# Side-chain changes in a minibinder for a bacterial zinc-finger protein

The target is a transcription factor zinc-finger domain-containing protein from Gammaproteobacteria.

Target sequence: MHLNPPYFRKENNVQCTSCEQGQLVGSHLAPLLPTKSCSHCGGHFFYLADYLRWLEQAPKPTAIDSEIEANETNKAMLCPVSGRLMRKYRITHTQPHKVDLSTSVNGIWLDKGEWELLEQEGLSLVLNKIFTDPWQRNIRLGKTSEVLKAQYQAKFGDQTYQKMQALRQEIHDSEQKAELLAYLVAEDPYSVT

Starting binder: SRRAIRRVIRKFRRRVRNLIADYRQAVRESPDDEESDDEHLQEALAKRRRRFARELRAAIAAL

The predicted pose of the binder on its target:
């Protein structure tokens, strides 16, 4: 028998495991997407199955133009249902927010404001893909790319780096890419020797 | 009841064992991630101890 926490259910209210000061109360993140949200810190817990059912209804992303105040926490998160440690997953390589996954119950935790941030970034409809190995691998490649860019900037200096980056893009976008590269590399492209 | 107290203690022991196992697996799968450091384990253990204290007090108060 695999672990299945049968003890579960207390009186409908689950203690928030993030702030430890509130209760998770019924709510929804979007029409037909049920969640349990903390009455104190505003974090959200919902099941992947409910998210996938919501996706099947072809929901339309909300356009959010306003400034979003989103909490960030790097602190350990315990699943409010199973008590098991949740796994943190980066959303993109360009921002610090992470989502938490309970692999024991397939539940998701988002801190206050993080759902709205996902909607603003166009990622609310692909949240299930964020937990996959290909997605996380692409994030690691993007972080490596940022480090390499910073190294070239430091090595060449800002002005030279910007010129070379622009030139590099122009050459790679050209139908004459090979000829442009040969012209640049040649010690004397005007010689017939 | 005393039965409720014993249940709370057994649940705490099991939850701590599971937490340590989950932490070790997270470290094995992602050894260079921030969440694999000792501070994260200690924080998670502290959360477990605080919840245990609350549950134990409630079980005692129900006697």
């Amino acid at each position: 028998m695999h672990l299945n926490p049968p003890y579960f259910r207390k009186e409908n209210n689950v203690q928030c495991t993030s702030c430890e000061q509130g209760q998770l109360v019924g709510s929804h993140l979007a029409p037909l997407l049920p969640t349990k949200s903390c009455s104190h810190c505003g974090g959200h817990f919902f099941y992947l199955a409910d998210y996938l059912r919501w996706l099947e209804q072809a929901p339309k992303p909300t356009a959010i133009d306003s400034e979003i105040e989103a909490n960030e926490t790097n602190k350990a998160m315990l699943c409010p249902v199973s008590g098991r440690l949740m796994r943190k997953y980066r959303i993109t390589h360009t921002q610090p927010h992470k989502v938490d996954l309970s692999t024991s119950v397939n539940g998701i935790w988002l801190d206050k404001g993080e759902w709205e941030l996902l909607e603003q970034e166009g990622l609310s409809l692909v949240l299930n893909k964020i937990f996959t190995d290909p997605w996380q691998r692409n994030i690691r490649l993007g972080k490596t790319s940022e480090v390499l860019k910073a190294q070239y900037q430091a090595k060449f200096g800002d002005q030279t780096y910007q010129k070379m980056q622009a030139l590099r893009q122009e050459i790679h976008d050209s139908e004459q890419k090979a000829e442009l590269l040969a012209y640049l590399v040649a010690e004397d492209p005007y010689s017939v020797t | 009841s005393r039965r409720a107290i014993r249940r709370v203690i057994r649940k705490f022991r099991r939850r701590v064992r599971n937490l340590i196992a989950d932490y070790r697996q997270a470290v094995r799968e992602s050894p260079d991630d921030e969440e694999s450091d000792d501070e994260h384990l200690q924080e998670a253990l502290a959360k477990r101890r605080r919840r245990f204290a609350r549950e134990l007090r409630a079980a005692i108060a129900a006697l």

Every structure and binding outcome here is a prediction, with no experimental measurement behind it.

## 1. Asp33→Glu

Binder Asp33 sits in a loop and has no steady contact with the target. Lengthening it leaves predicted binding about the same, so the starting design remains the template, the best design so far. Glu33 only grazes target Lys98 and Lys143, probably too lightly to matter.

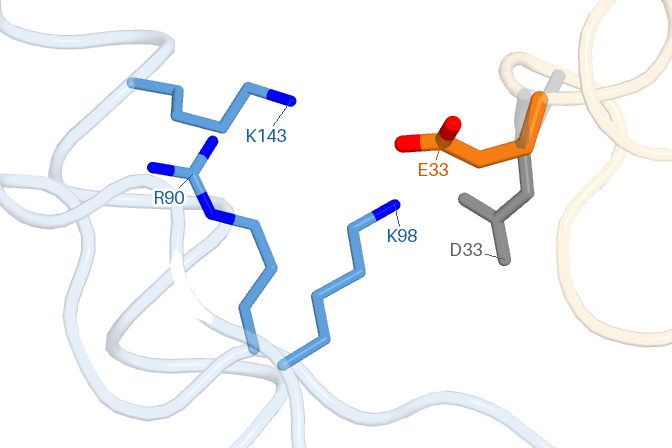
Asp33→Glu, with the old side chain gray, the new one orange, and target Arg90, Lys98 and Lys143 blue. Here and below, any dashes link polar atoms that lie close in one sampled model; a bond that most other predictions lack is treated as absent in the text.

## 2. Lys47→Asn

Lys47, on the binder's second helix, hydrogen-bonds to the backbone of target Thr17, Ser18 and Ala76 and lies against Glu20 and Leu78. The modelled interface deteriorates sharply. No reliable bound arrangement emerges, likely because short, neutral asparagine cannot bridge these target loops as lysine does.

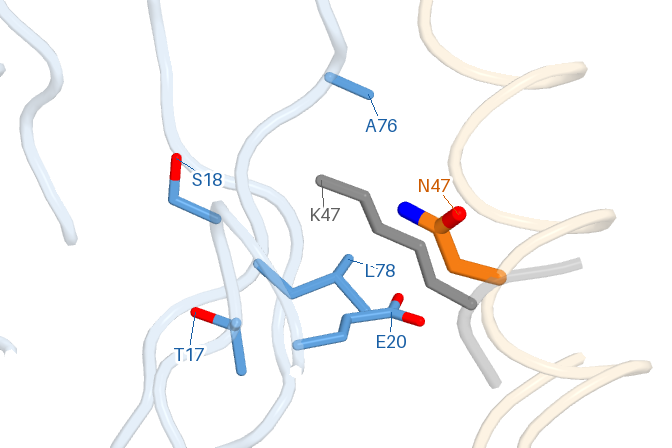
Lys47→Asn beside target Thr17, Ser18, Glu20, Ala76 and Leu78.

## 3. Glu35→Phe

Glu35, in the binder's loop, has no lasting partner on the target. The change is predicted to boost binding and enters the template. Phe35 rests against target Leu85 and Lys88, and neighboring Glu34 now meets target Lys98. The ring plausibly supplies a nonpolar surface that suits leucine and the hydrocarbon stem of lysine.

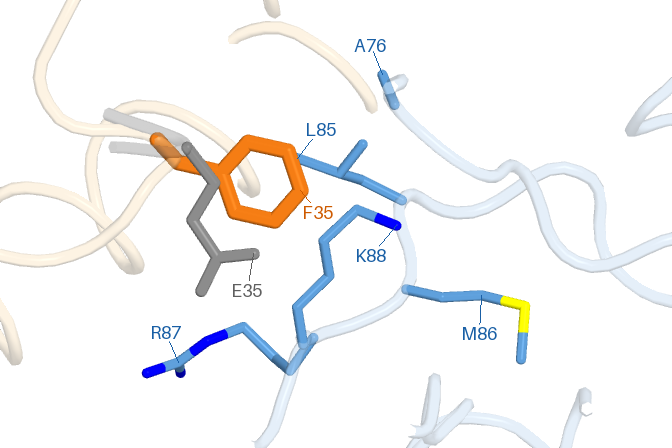
Glu35→Phe with target Ala76 and Leu85 through Lys88.

## 4. Asp22→Gln

From the binder's first helix, Asp22 forms a salt bridge with target Arg84, touches Leu85 and hydrogen-bonds to its backbone. This variant underperforms badly in silico. It cannot be placed on the target with confidence, which suggests that the negative charge facing Arg84 is an anchor.

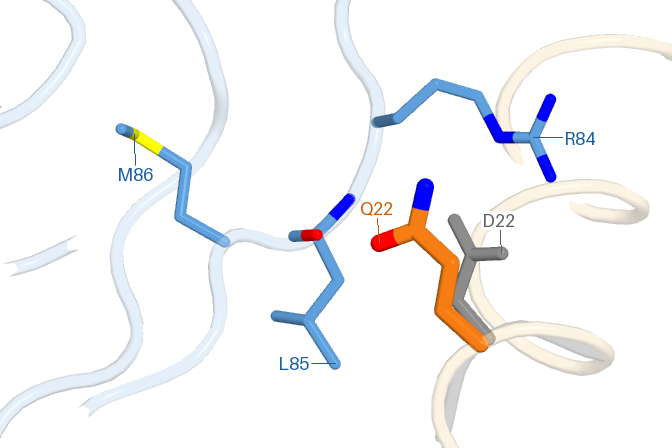
Asp22→Gln, overlaid on the template's pose, near target Arg84, Leu85 and Met86.

## 5. His40→Phe

Binder His40, on the second helix, hydrogen-bonds to the backbone of target Asn74 and lies along Asn74, Lys75 and Ala76. Phenylalanine is expected to hurt greatly. There is no dependable complex to inspect, but a ring unable to hydrogen-bond may be a poor match for the target backbone here.

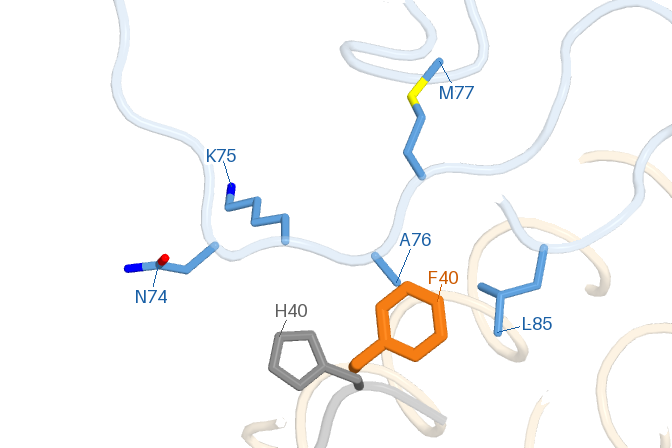
His40→Phe, overlaid on the template's pose, near target Asn74 through Met77 and Leu85.

## 6. Arg48→Ile

Arg48, on the binder's second helix, leans on target Leu78. With isoleucine the modelled interface improves, and Ile48 joins Phe35 in the template. The Leu78 contact persists, while binder Glu34 loses its packing against target Lys98. The benefit may come from removing a long, charged side chain from beside a hydrophobic one.

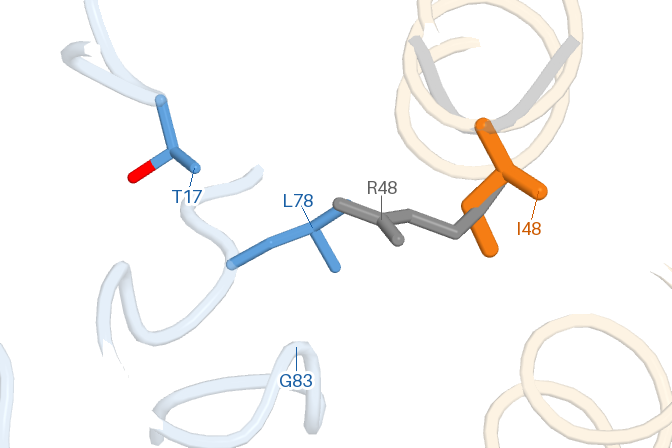
Arg48→Ile with target Thr17, Leu78 and Gly83.

## 7. Asp22→Gln + Glu34→Gln + His40→Tyr

In the template, Asp22 and Glu34 form salt bridges with target Arg84 and Lys98 respectively, and His40 bonds to the target backbone at Asn74. Together the changes are predicted to diminish binding severely.

Gln22 keeps the backbone bond to target Leu85 and still touches Arg84, but both salt bridges vanish. Tyr40 meets target Ala76, Leu85 and Lys88 and hydrogen-bonds to the Met86 backbone. Round 4 makes Gln22 the leading suspect, though the others may contribute.

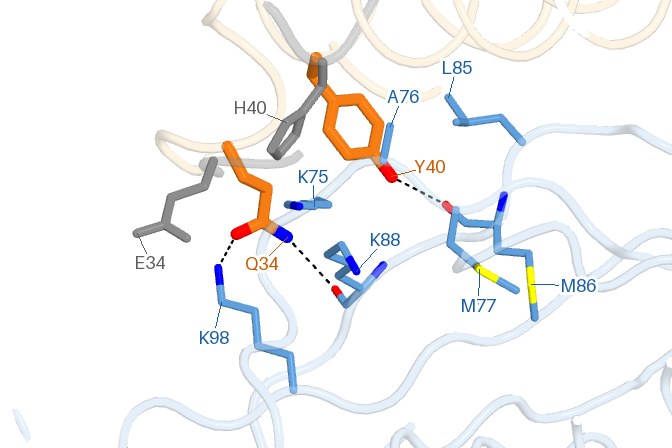
His40→Tyr and Glu34→Gln with target Ala76, Leu85, Met86, Lys88 and Lys98.

## 8. Asn18→Asp + Leu19→Met + Glu43→Leu

On the binder's first helix, Asn18 touches target Arg84 and Leu19 touches Leu85. Glu43, on the second, lies against target Lys75 and bonds to the Ala76 backbone. The combination underperforms in silico.

Asp18 stays against Arg84 without forming a salt bridge, Met19 only brushes target Leu78 and Leu85, and Leu43 keeps Lys75 but loses the backbone bond. That loss is a plausible cause, although this round does not isolate it.

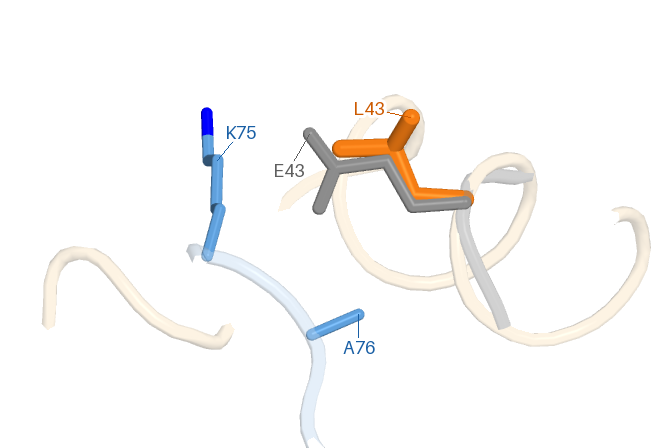
Glu43→Leu beside target Lys75 and Ala76.

## 9. Phe35→Leu + His40→Tyr + Glu43→Asp

Binder Phe35 rests on target Lys88, while His40 and Glu43 bond to the target backbone at Asn74 and Ala76. Predicted binding holds about level, and the template stays.

Leu35 retains the Lys88 contact and Asp43 the Ala76 bond, while Tyr40 again bonds to the backbone of target Met86. Its hydroxyl may explain why tyrosine is tolerated here when phenylalanine is not in round 5, though gains and losses could also be cancelling.

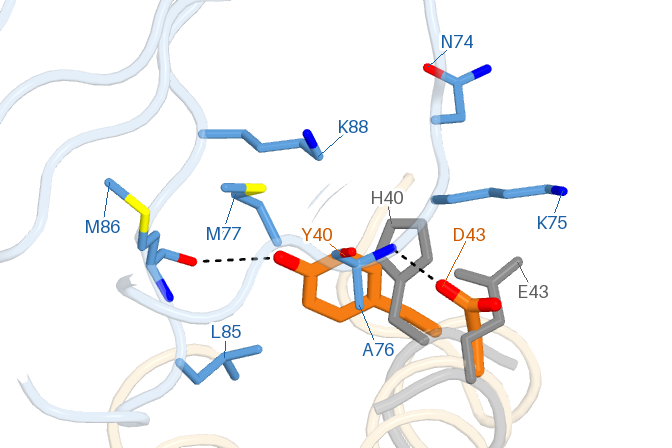
His40→Tyr and Glu43→Asp with target Asn74 through Met77, Leu85, Met86 and Lys88.

## 10. Ala26→Ser + Phe35→Trp + Ile48→Thr

Ala26, on the binder's first helix, touches target Arg87, while Phe35 and Ile48 touch target Lys88 and Leu78. The variant roughly ties in silico and is not kept. Trp35 spans target Lys88 and Lys98, whereas Ser26 and Thr48 only skim their partners. The larger ring brings no evident net gain in this company.

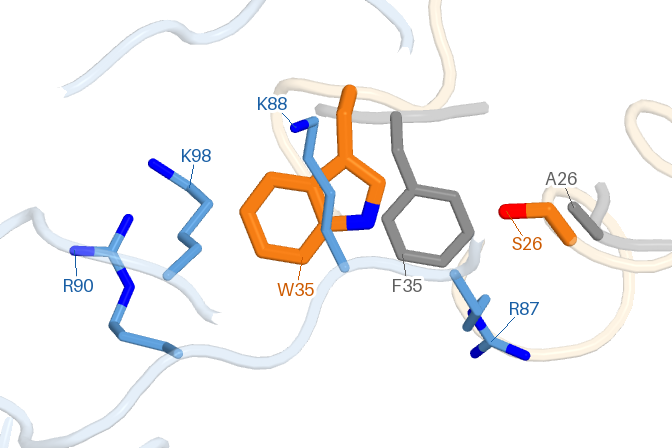
Phe35→Trp and Ala26→Ser with target Arg87, Lys88, Arg90 and Lys98.

## 11. Ile48→Thr

Binder Ile48, which sits against target Leu78, now changes alone. This is expected to make little difference, so isoleucine stays. Thr48 hardly reaches Leu78, suggesting that round 6 owes more to removing arginine than to close hydrophobic packing.

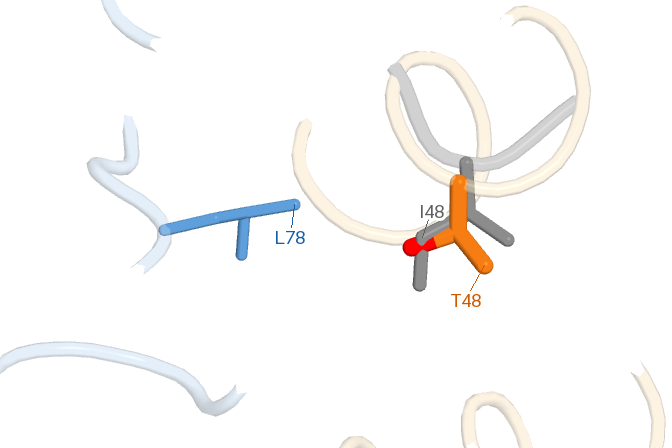
Ile48→Thr beside target Leu78.

## 12. Asp33→Glu

In the current template, loop residue Asp33 still lacks a steady target partner. The modelled interface is essentially unchanged, and the template stands. Glu33 finds no partner either, consistent with a peripheral position.

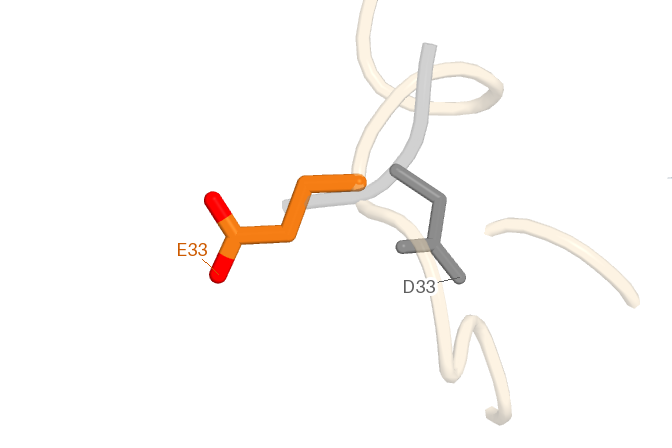
Asp33→Glu, with no target residue near enough to draw.

## 13. Leu19→Tyr + Ala26→Leu + Glu29→Asp

Along the binder's first helix, Leu19 contacts target Leu85, Ala26 contacts target Arg87, and Glu29 forms a salt bridge with that arginine. The set is predicted to diminish binding.

Asp29 preserves the salt bridge, but Tyr19 loses steady contact and Leu26 only grazes Leu85 and Arg87. Binder Glu43 also loses its bond to target Ala76. The bulkier side chains may disturb how the binder seats, though neither is tested alone.

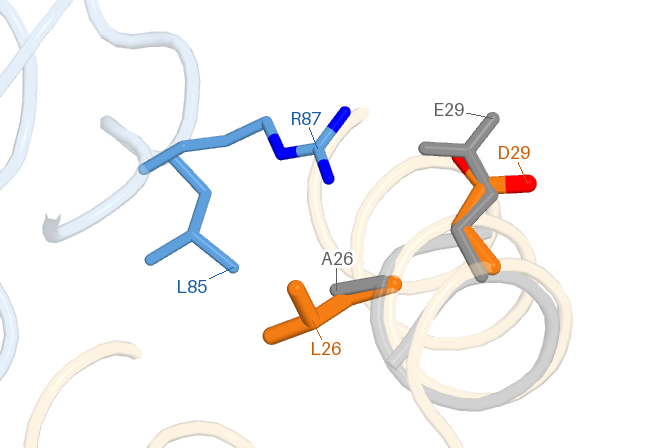
Glu29→Asp and Ala26→Leu with target Leu85 and Arg87.

## 14. Leu19→Val + Asp37→Ser + Ile48→Thr

Binder Leu19 and Ile48 touch target Leu85 and Leu78, while loop residue Asp37 has no steady contact. This variant outperforms the template in silico and replaces it.

Val19 and Thr48 touch the target only lightly, and Ser37 remains unpartnered. Elsewhere, binder Asp22, Phe35 and His40 gain packing against target Arg84, Asn74 and Lys88 respectively, and His40 gives up its Asn74 bond. Thr48 alone is neutral in round 11, which points toward Val19, Ser37 or the combination, but their own contacts do not explain the gain.

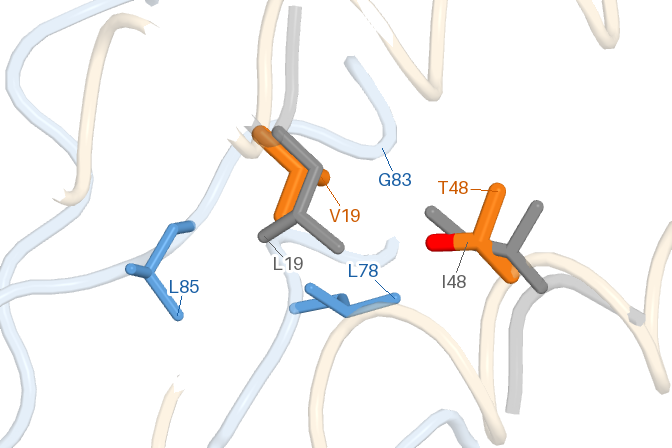
Leu19→Val and Ile48→Thr with target Leu78, Gly83 and Leu85.

## 15. Asp22→Phe

Binder Asp22 nestles against target Arg84 and Leu85, with its salt bridge and backbone bond intact. The modelled interface deteriorates greatly, and the change is dropped. Phe22 lies along target Leu85, Met86 and Arg87, but this packing apparently cannot replace the polar interactions.

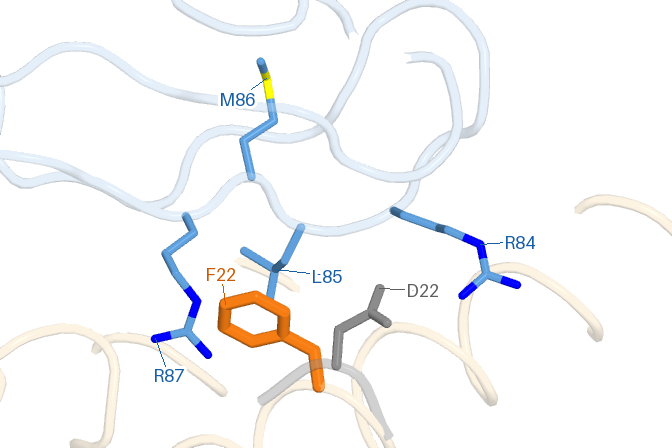
Asp22→Phe with target Arg84 through Arg87.

## What this target wants from a binder

The best design overall comes from round 14. It carries Leu19→Val + Glu35→Phe + Asp37→Ser + Arg48→Thr and far outperforms the start in silico.

Final binder: SRRAIRRVIRKFRRRVRNVIADYRQAVRESPDDEFSSDEHLQEALAKTRRRFARELRAAIAAL

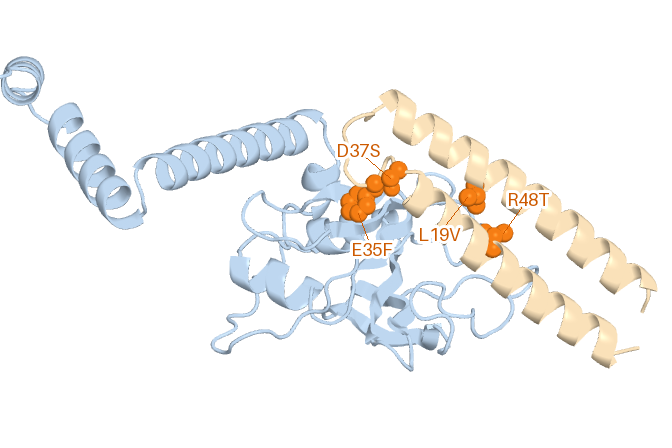
The final complex, with the target pale blue, the binder pale orange, and side chains that differ from the start as orange spheres.

The predictions favor two charged anchors on the binder: Asp22, facing target Arg84 and the Leu85 backbone, and Lys47, reaching the target backbone at Thr17, Ser18 and Ala76. Around them, in a confidently modelled interface, binder Glu29, Glu34 and Arg50 form salt bridges with target Arg87, Lys98 and Glu20.

They also favor a hydrophobic side chain at binder position 35, against target Lys88, and a compact, uncharged one at 48. Position 40 appears to suit a ring with a polar group, histidine or perhaps tyrosine. Combined changes suggest, less firmly, an acidic hydrogen-bonding residue at 43 and modest size at 19 and 26.

The substitutions most clearly expected to hurt, and so the ones to avoid, are glutamine or phenylalanine at 22, phenylalanine at 40 and asparagine at 47.